The target was a bacterial glycosyl transferase, or possibly one domain of it: MPLTFTPCVLIPCYNHGAMMARVLARLQPFNLPCIVVDDGSDETTRQRLAQLAAQEPNLTLIRLPENAGKGAAVIRGLQAASDAGFTHAVQVDADGQHAIEDIPKLLKLAQENPAALISGQPIYDDSIPRSRLYGRWITHVWVWIETLSFQLKDSMCGFRVYPVAPVLQLAQRVTLGKRMDFDTEVMVRLYWQGNTSYFVPTRVTYPLDGLSHFDALKDNCRISLMHTRLFFGMLPRIPSLLFRPLVAALGAPAGS

The site spanned a helix face, a neighbouring strand and several loops, including the N-terminal stretch. The starting binder was a nanobody: EVQLQASGGGLVQPGGSLRLSCAASGITFKKYFMSWYRQAPGKQREVVATITSSGYANYQDSVEGRFTISRDMAKNTVYLQMNSLKPEDTAVYFCNALFLSDSTERYWGQGTQVTVSS

A model of the two together, with the target as the first chain:
Amino acid sequence: MPLTFTPCVLIPCYNHGAMMARVLARLQPFNLPCIVVDDGSDETTRQRLAQLAAQEPNLTLIRLPENAGKGAAVIRGLQAASDAGFTHAVQVDADGQHAIEDIPKLLKLAQENPAALISGQPIYDDSIPRSRLYGRWITHVWVWIETLSFQLKDSMCGFRVYPVAPVLQLAQRVTLGKRMDFDTEVMVRLYWQGNTSYFVPTRVTYPLDGLSHFDALKDNCRISLMHTRLFFGMLPRIPSLLFRPLVAALGAPAGS
Amino acid sequence: EVQLQASGGGLVQPGGSLRLSCAASGITFKKYFMSWYRQAPGKQREVVATITSSGYANYQDSVEGRFTISRDMAKNTVYLQMNSLKPEDTAVYFCNALFLSDSTERYWGQGTQVTVSS
């Protein structure tokens, strides 16, 4: 017997302790349980998060012993969500970039489509560097190649609702990227196994504190290796990917 | 020495009501997620309802609308109000306390029998 739609908030955090209090304050009107995963932050952040967890009855704090990457933190948080009986997790990044006022829109789609991944589709203001905009476009193109579809409009937004069980089942079968590559890889692999994605346009602001954890050499290498794995993983799936729109149009999803 | 003592079970006719109680000691009650599970004869134990430290509740589909989970922070007690009982609800009911941290802590109470029959 499955539990009813039961969402929580999941916040992976690395060295964003100063912003976390502000993010949690913006989340308070939604009255949702919160799981914060501290991905091996520095001592100042560790102490700030511990103080916040002591103050907030809705907040669960989980610490990783060392920085293992955003994907590892998300997976650990999804396991905690599953243990507590949550069916869905709204990921909100600790950097304050996302318009979390859009959470009700994301949750409505997730409730209507419980097996789907619901993702924000970023609308950036002028604060974002141009090189990051161009890099995002390159990733969009690769994802469309890897899925033989334009359906996945954005794979890099961290503001999304995960269906907890499908993602954890996927994580048991494959080793997902543990860092910045996680967001794209999990979406593509969910798509391959029939868990489609829906998108909600949402505004994104470049980080207010200027803190960035992107290492251009290592992260681009990880992203390139991820696309290599996904490209070769796509090849044996070509027949099913090409016929997916036909199967959906014939109304056979109840039989798949 | 964590102890979860469940009570309130019994025999009731279909359509009747029962209120289960689970008193907790040896834990910082307000930090724990509380749950009720049940195990029918010959079946696996299943989750019935959960409630977070802040009072956010969720329910199994088959009991939604009939059962209500609640907690009393002053008495360190979690409750399960079971209304419109059906024979299918016959089971041993267990309370459970879960603390999510670096290492997960989970504790089980002794069961209390609920029997729904005419």
């Amino acid at each position: 017997m499955p539990l009813t739609f039961t969402p929580c908030v999941l916040i992976p955090c690395y060295n964003h302790g100063a912003m976390m209090a502000r993010v949690l304050a913006r989340l308070q009107p939604f009255n949702l349980p919160c799981i914060v995963v501290d991905d091996g932050s520095d001592e100042t952040t560790r102490q700030r998060l511990a103080q916040l967890a002591a103050q907030e009855p809705n907040l669960t704090l989980i610490r990783l012993p060392e920085n293992a990457g955003k994907g590892a933190a998300v997976i650990r948080g999804l396991q905690a969500a599953s243990d507590a009986g949550f069916t869905h997790a709204v990921q909100v990044d600790a950097d304050g970039q996302h318009a979390i006022e859009d959470i009700p829109k994301l949750l409505k789609l997730a409730q209507e489509n419980p097996a789907a991944l619901i993702s924000g589709q970023p609308i950036y203001d002028d604060s974002i560097p141009r090189s990051r905009l161009y890099g995002r476009w390159i990733t969009h193109v690769w994802v469309w190649i890897e899925t033989l579809s334009f359906q996945l409009k954005d794979s890099m937004c961290g503001f999304r609702v995960y269906p907890v069980a499908p993602v954890l089942q996927l994580a048991q079968r494959v080793t997902l990227g543990k860092r910045m590559d996680f967001d794209t890889e999990v979406m593509v692999r969910l798509y391959w196994q029939g868990n489609t994605s829906y998108f909600v346009p949402t505004r994104v602001t470049y980080p207010l504190d200027g803190l960035s954890h992107f290492d251009a050499l290592k992260d681009n290498c990880r992203i390139s290796l991820m696309h290599t794995r996904l490209f070769f993983g796509m090849l044996p799936r070509i027949p099913s990917l090409l016929f997916r729109p036909l199967v959906a149009a014939l109304g056979a999803p109840a039989g798949s | 020495e964590v102890q979860l003592q469940a009570s309130g079970g019994g025999l009731v006719q279909p359509g009747g009501s029962l209120r289960l109680s689970c008193a907790a000691s040896g834990i910082t009650f307000k930090k724990y997620f509380m749950s009720w599970y049940r195990q029918a004869p010959g079946k696996q134990r299943e989750v019935v309802a959960t409630i977070t430290s802040s009072g956010y509740a969720n329910y199994q589909d088959s009991v939604e609308g009939r059962f209500t989970i609640s907690r009393d922070m002053a008495k360190n007690t979690v409750y399960l109000q079971m209304n419109s009982l059906k024979p299918e609800d016959t089971a041993v009911y267990f309370c459970n306390a879960l603390f999510l941290s670096d290492s997960t802590e989970r504790y089980w109470g002794q069961g209390t029998q609920v029997t729904v029959s005419s």

Numbering ran sequentially along each chain, not by an antibody scheme. All complexes were modelled, and all outcomes were predicted from them, not measured.

At the start, the binder's CDR2 lay along target Thr4, Thr6, Pro33, Pro57 and Asn58. Binder Phe33 in CDR1 covered target Ala84 and Phe86, while CDR3 reached the strand at target Thr60 and Arg63 and the helix from Arg76 to Ala84.

The first mutant was Ser101Asn, at a CDR3 serine whose backbone hydrogen-bonded to target Arg76. It was predicted to bind worse than the start, which stayed the incumbent (the best design so far). No reliable pose emerged, so contacts could not explain the loss.

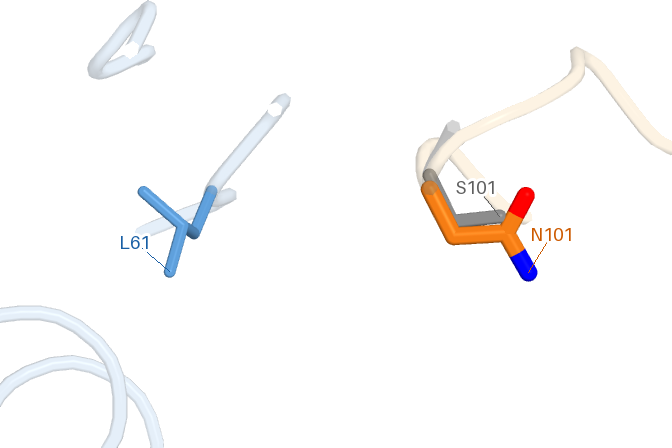
Ser101Asn near target Leu61, with the old side chain in gray, the new one in orange and the target in blue. Only one of the repeated predictions is pictured each time, with dashes for its possible hydrogen bonds; the discussion ignores those that don't recur across predictions.

Thr50Val+Ser54Lys changed two CDR2 residues. Thr50 had only grazed target Ala84, whereas Ser54 rested against target Pro57 and Asn58 and hydrogen-bonded to the latter. The pair came out behind in the prediction. Its placement was uncertain, and either mutation could have contributed.

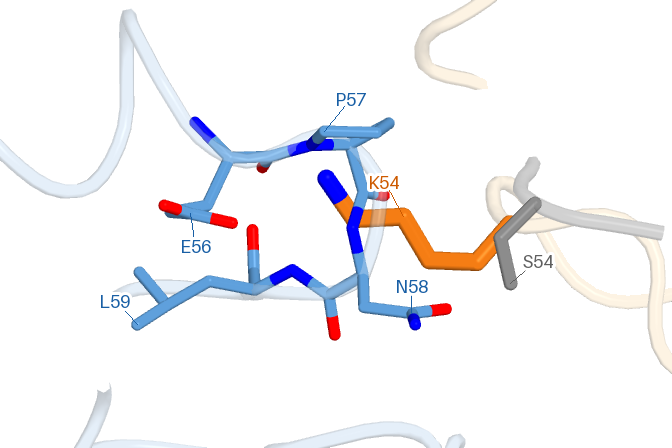
Ser54Lys from the double mutant, laid onto the earlier pose beside target Glu56 to Leu59.

Ser54Lys was then tried alone, against the same target loop. The calculation disfavored it, again without a dependable pose. The lysine was thus enough to do harm, perhaps because a long, charged side chain fitted poorly so close to the loop.

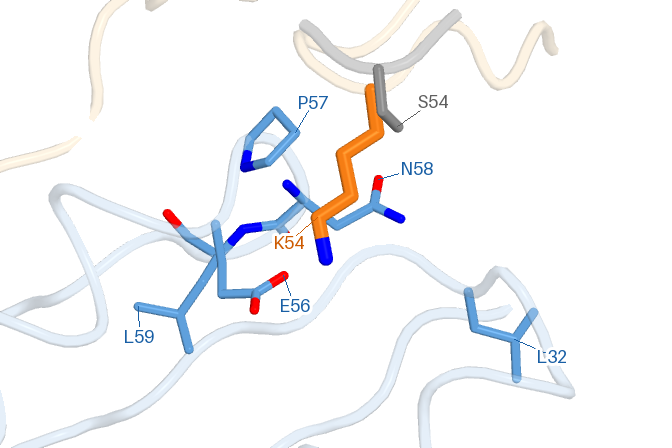
Ser54Lys alone, laid onto the earlier pose near target Leu32, Pro57 and Asn58.

Asp102Val replaced a CDR3 aspartate that lay against target Arg63 and hydrogen-bonded to its backbone. The modelled interaction got stronger, and this mutant became the incumbent. Val102 rested on target Pro65, with its backbone bonded to target Arg76. Binder Tyr56 also gained contact with target Phe86, and binder Thr104 with target Asp83. A small nonpolar group probably suited the proline ring and let CDR3 settle against the helix.

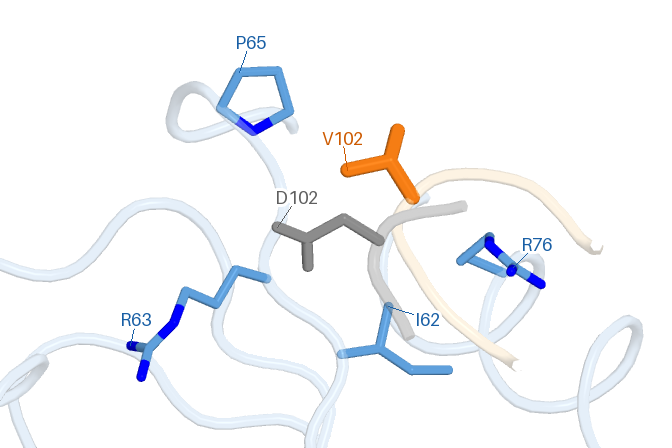
Asp102Val with target Ile62, Arg63, Pro65 and Arg76.

Ser103Glu altered the next CDR3 residue, which only brushed target Arg76. This mutant was predicted to bind worse. Glutamate can pair with arginine, but no trustworthy pose showed such a salt bridge, and the cause stayed unclear.

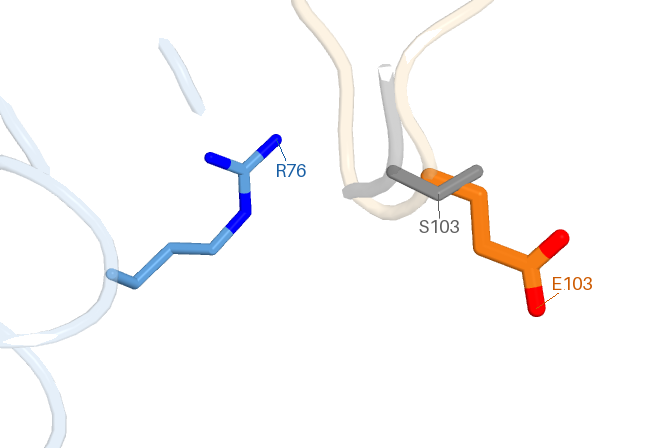
Ser103Glu beside target Arg76.

In Tyr59Arg+Thr104Glu, the CDR2 tyrosine had held target Thr4 through backbone hydrogen bonds, and the CDR3 threonine had touched and hydrogen-bonded to target Asp83. The modelled interaction got much weaker, and the binder could not be placed with confidence. Repulsion between the new glutamate and target Asp83 was plausible, though the pair did not isolate it.

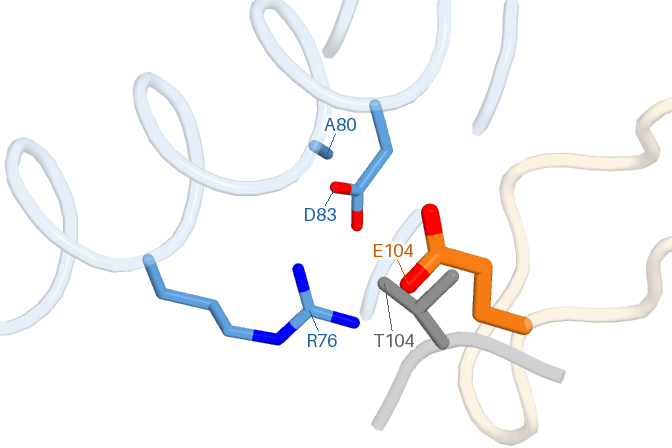
Thr104Glu with target Arg76, Ala80 and Asp83.

Leu98Tyr changed a CDR3 leucine seated on target Asp83 and Ala84. The calculation strongly disfavored it. No convincing pose was found; the larger, more polar ring may not have fitted against the end of the helix.

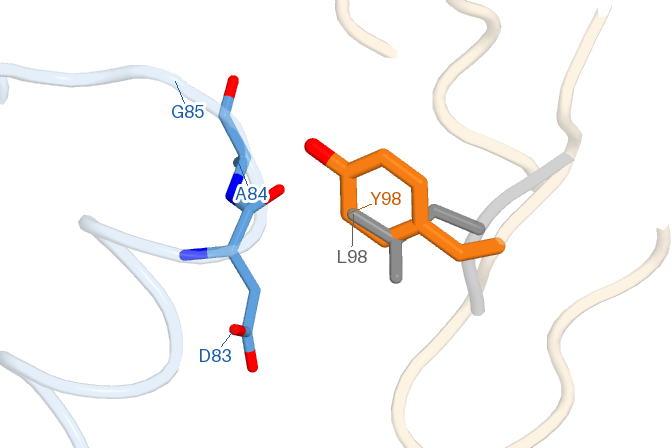
Leu98Tyr laid onto the earlier pose, with target Asp83, Ala84 and Gly85.

Phe33Asp+Leu100Ala came next. In the incumbent, Phe33 lay on target Ala84, and Leu100 bridged target Thr60, Ile62 and Ala80. The mutant came out far behind in the prediction, with no settled pose. Both mutations removed nonpolar bulk and one added a charge, which probably undermined the packing, but their shares could not be separated.

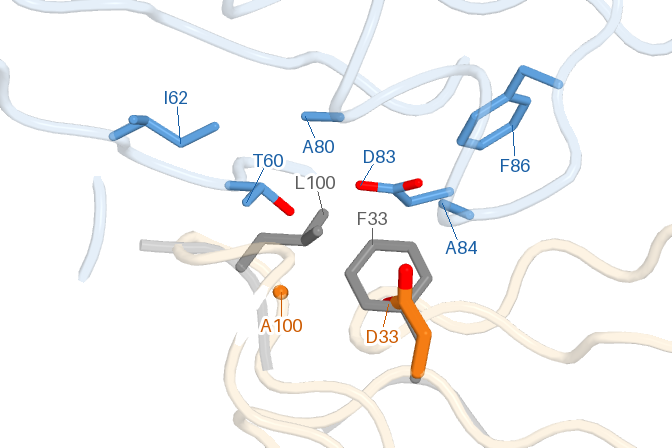
Phe33Asp+Leu100Ala laid onto the earlier pose, with target Thr60, Ile62, Ala80, Ala84 and Phe86.

Phe33Leu exchanged the ring over target Ala84 for an aliphatic side chain. It was predicted to bind far worse. Although there was no reliable pose to inspect, the result suggested that hydrophobicity alone was not enough here.

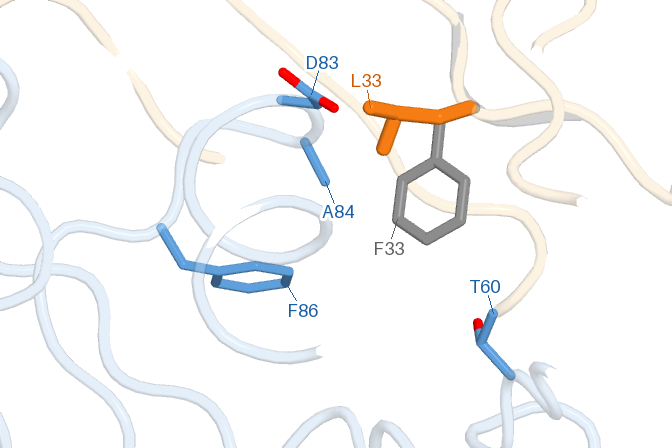
Phe33Leu laid onto the earlier pose, with target Thr60, Asp83, Ala84 and Phe86.

Ser53Gln+Ser54Gly returned to CDR2, where Ser53 now scarcely reached target Pro57, and Ser54 still touched target Pro57 and bonded to target Asn58. The calculation favored the pair, which joined Asp102Val in the incumbent. Gln53 hydrogen-bonded to target Thr60, and the Gly54 backbone bonded to that of target Pro57. Glutamine's reach and glycine's compactness plausibly improved the fit, though neither was tested alone.

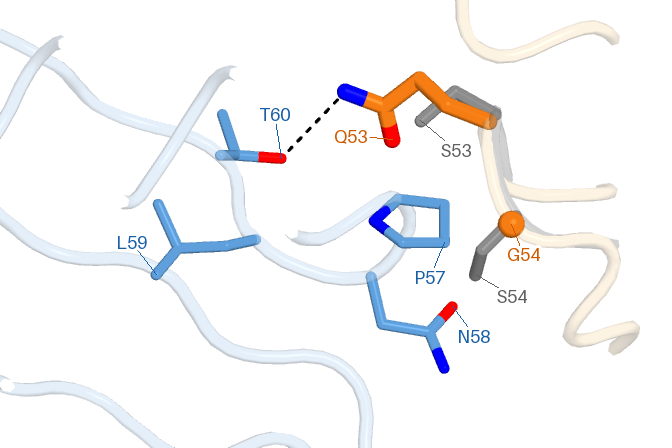
Ser53Gln+Ser54Gly with target Pro57, Asn58, Leu59 and Thr60.

Tyr56Phe+Tyr59Arg replaced two CDR2 tyrosines, the first lying on target Pro33 and Phe86, the second bonded through its backbone to target Thr4. The mutant came out about level in the prediction and was not kept. Phe56 touched only target Pro33, while Arg59 preserved the backbone bonds. Binder Asn58 gained a hydrogen bond to target Thr6, and binder Thr104 lost its packing against target Asp83. The apparent tolerance of Arg59 pointed to Thr104Glu as the likelier cause of the loss with Tyr59Arg+Thr104Glu.

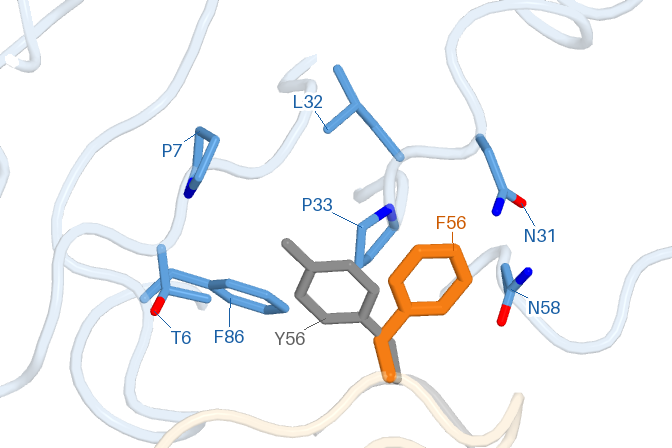
Tyr56Phe among target residues including Asn31, Pro33, Asn58 and Phe86.

Thr52Met lengthened a CDR2 residue that sat on target Pro33. The modelled interaction became much weaker. Met52 touched both target Pro33 and Phe86, but binder Val47 left target Leu3, and backbone pairings were lost between binder Tyr59 and target Thr4 and between binder Asp61 and target Pro2. The added bulk may have levered the binder off the target's N-terminal stretch.

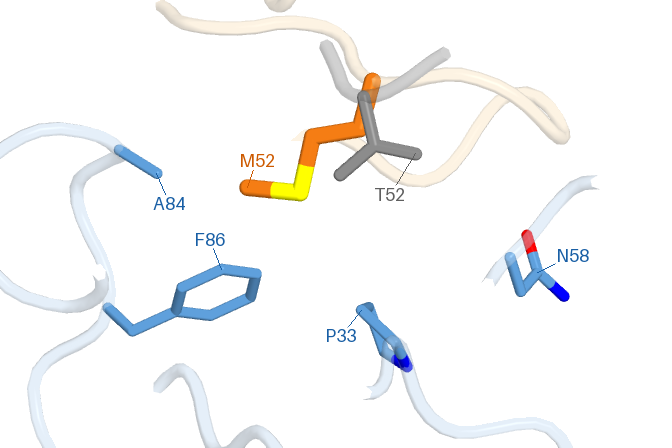
Thr52Met with target Pro33, Asn58, Ala84 and Phe86.

Phe33Ile+Ser103Glu changed the ring that now covered target Ala84 and Phe86, along with the serine that skimmed target Arg76. The calculation disfavored it. Ile33 reached only Ala84, Glu103 found no lasting partner, and binder Thr104 no longer pressed against target Asp83. Ser103Glu had already been disfavored alone, so the isoleucine's share was uncertain.

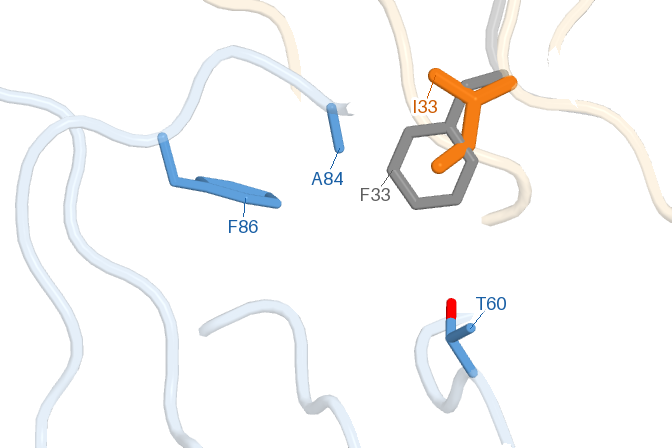
Phe33Ile with target Thr60, Ala84 and Phe86.

Thr52Leu put a branched hydrophobe in place of the threonine on target Pro33. It came out far behind in the prediction. Leu52 kept that contact and added target Phe86, but binder Phe33 lost Phe86, and binder Asp61 lost its backbone pairing with target Pro2. As with methionine, a larger residue seemed to gain its contact at the expense of others.

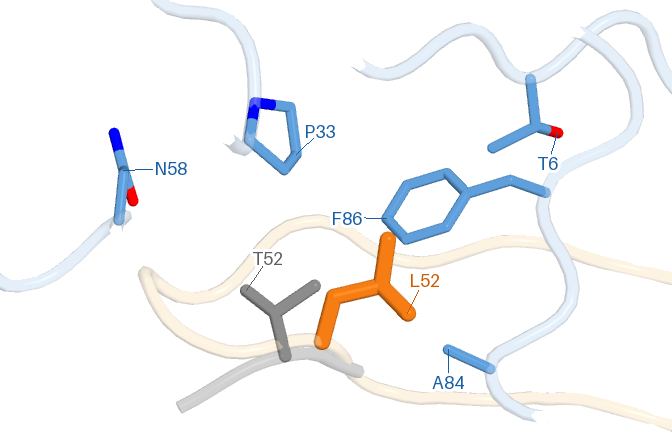
Thr52Leu with target Thr6, Pro33, Asn58, Ala84 and Phe86.

Tyr56Ile replaced the ring lying across target Pro33 and Phe86. This mutant was predicted to bind better and became the incumbent. Ile56 nestled among target Asn31, Leu32, Pro33 and Asn58, and binder Val47 gained target Pro2. Hydrogen bonds to the target backbone were lost, from binder Asn58 to Gly85 and from binder Asp61 to Pro2 and Thr4. The branched side chain probably fitted between the loops better than a flat ring, enough to outweigh those losses.

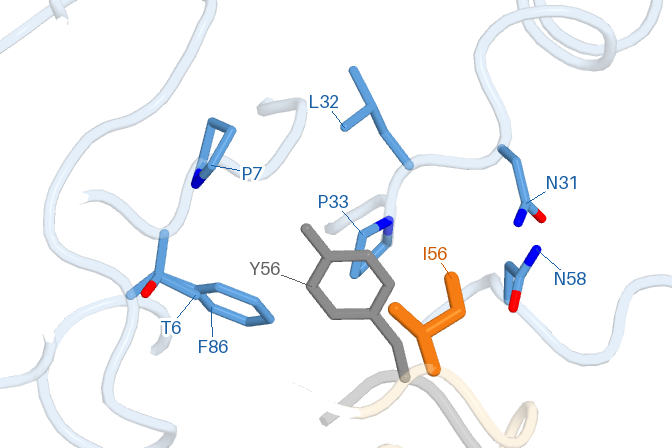
Tyr56Ile with target Asn31, Leu32, Pro33, Asn58 and Phe86.

Phe33Leu was tried on this new incumbent, in which the ring touched target Ala84 and Phe86. The calculation strongly disfavored it. Leu33 kept only Ala84. Binder Gln60 picked up target Met1, but packing was lost between binder Val47 and target Pro2 and between binder Thr104 and target Asp83. Leucine probably lacked the breadth and shape to fill the ring's place in either background.

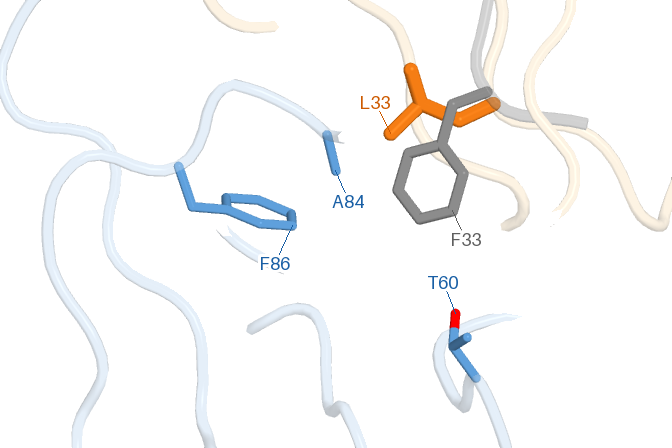
Phe33Leu with target Thr60, Ala84 and Phe86.

The best design overall was Ser53Gln+Ser54Gly+Tyr56Ile+Asp102Val, which had a confidently modelled interface and was predicted to bind far better than the start. Its sequence was: EVQLQASGGGLVQPGGSLRLSCAASGITFKKYFMSWYRQAPGKQREVVATITQGGIANYQDSVEGRFTISRDMAKNTVYLQMNSLKPEDTAVYFCNALFLSVSTERYWGQGTQVTVSS

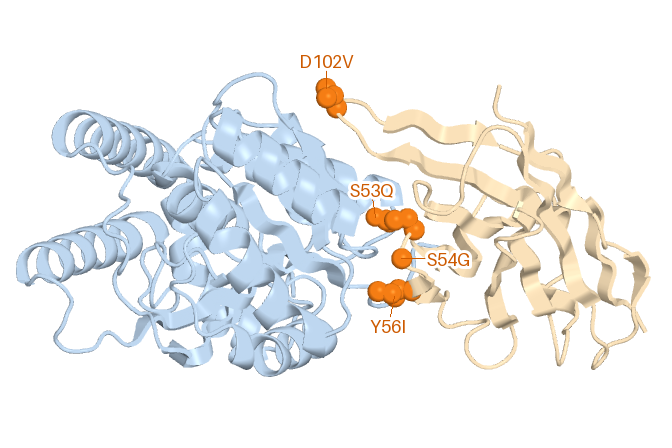
The final complex, with the target in pale blue, the binder in pale orange and the side chains that differ from the start as orange spheres.

Taken together, the predictions favored a closely fitted, largely nonpolar centre: aromatic Phe33 on target Ala84 and Phe86, small Thr52 on target Pro33, and branched Ile56 between the target loops. In CDR3 they favored valine over aspartate at 102, and retained Leu98 on target Asp83 and Ala84 and Leu100 on target Thr60 and Ala80.

Hydrogen bonds surrounded that centre. Binder Gln53 and Gly54, favored as a pair, engaged target Pro57, Leu59 and Thr60. The binder backbone at 101 and 102 held target Arg76, and binder Thr104 and Arg106 held target Asp83. Framework Glu46, Val47 and Asp61, never mutated, met the target's N-terminal stretch through a mix of packing and hydrogen bonds.

The calculation argued against leucine at binder position 33, larger hydrophobes at 52, lysine at 54, tyrosine at 98, asparagine at 101 and glutamate at 103. Aspartate or isoleucine at 33, alanine at 100 and glutamate at 104 were also suspect, though seen only in pairs. In these models, the size and shape of a side chain appeared to matter more than hydrophobicity alone.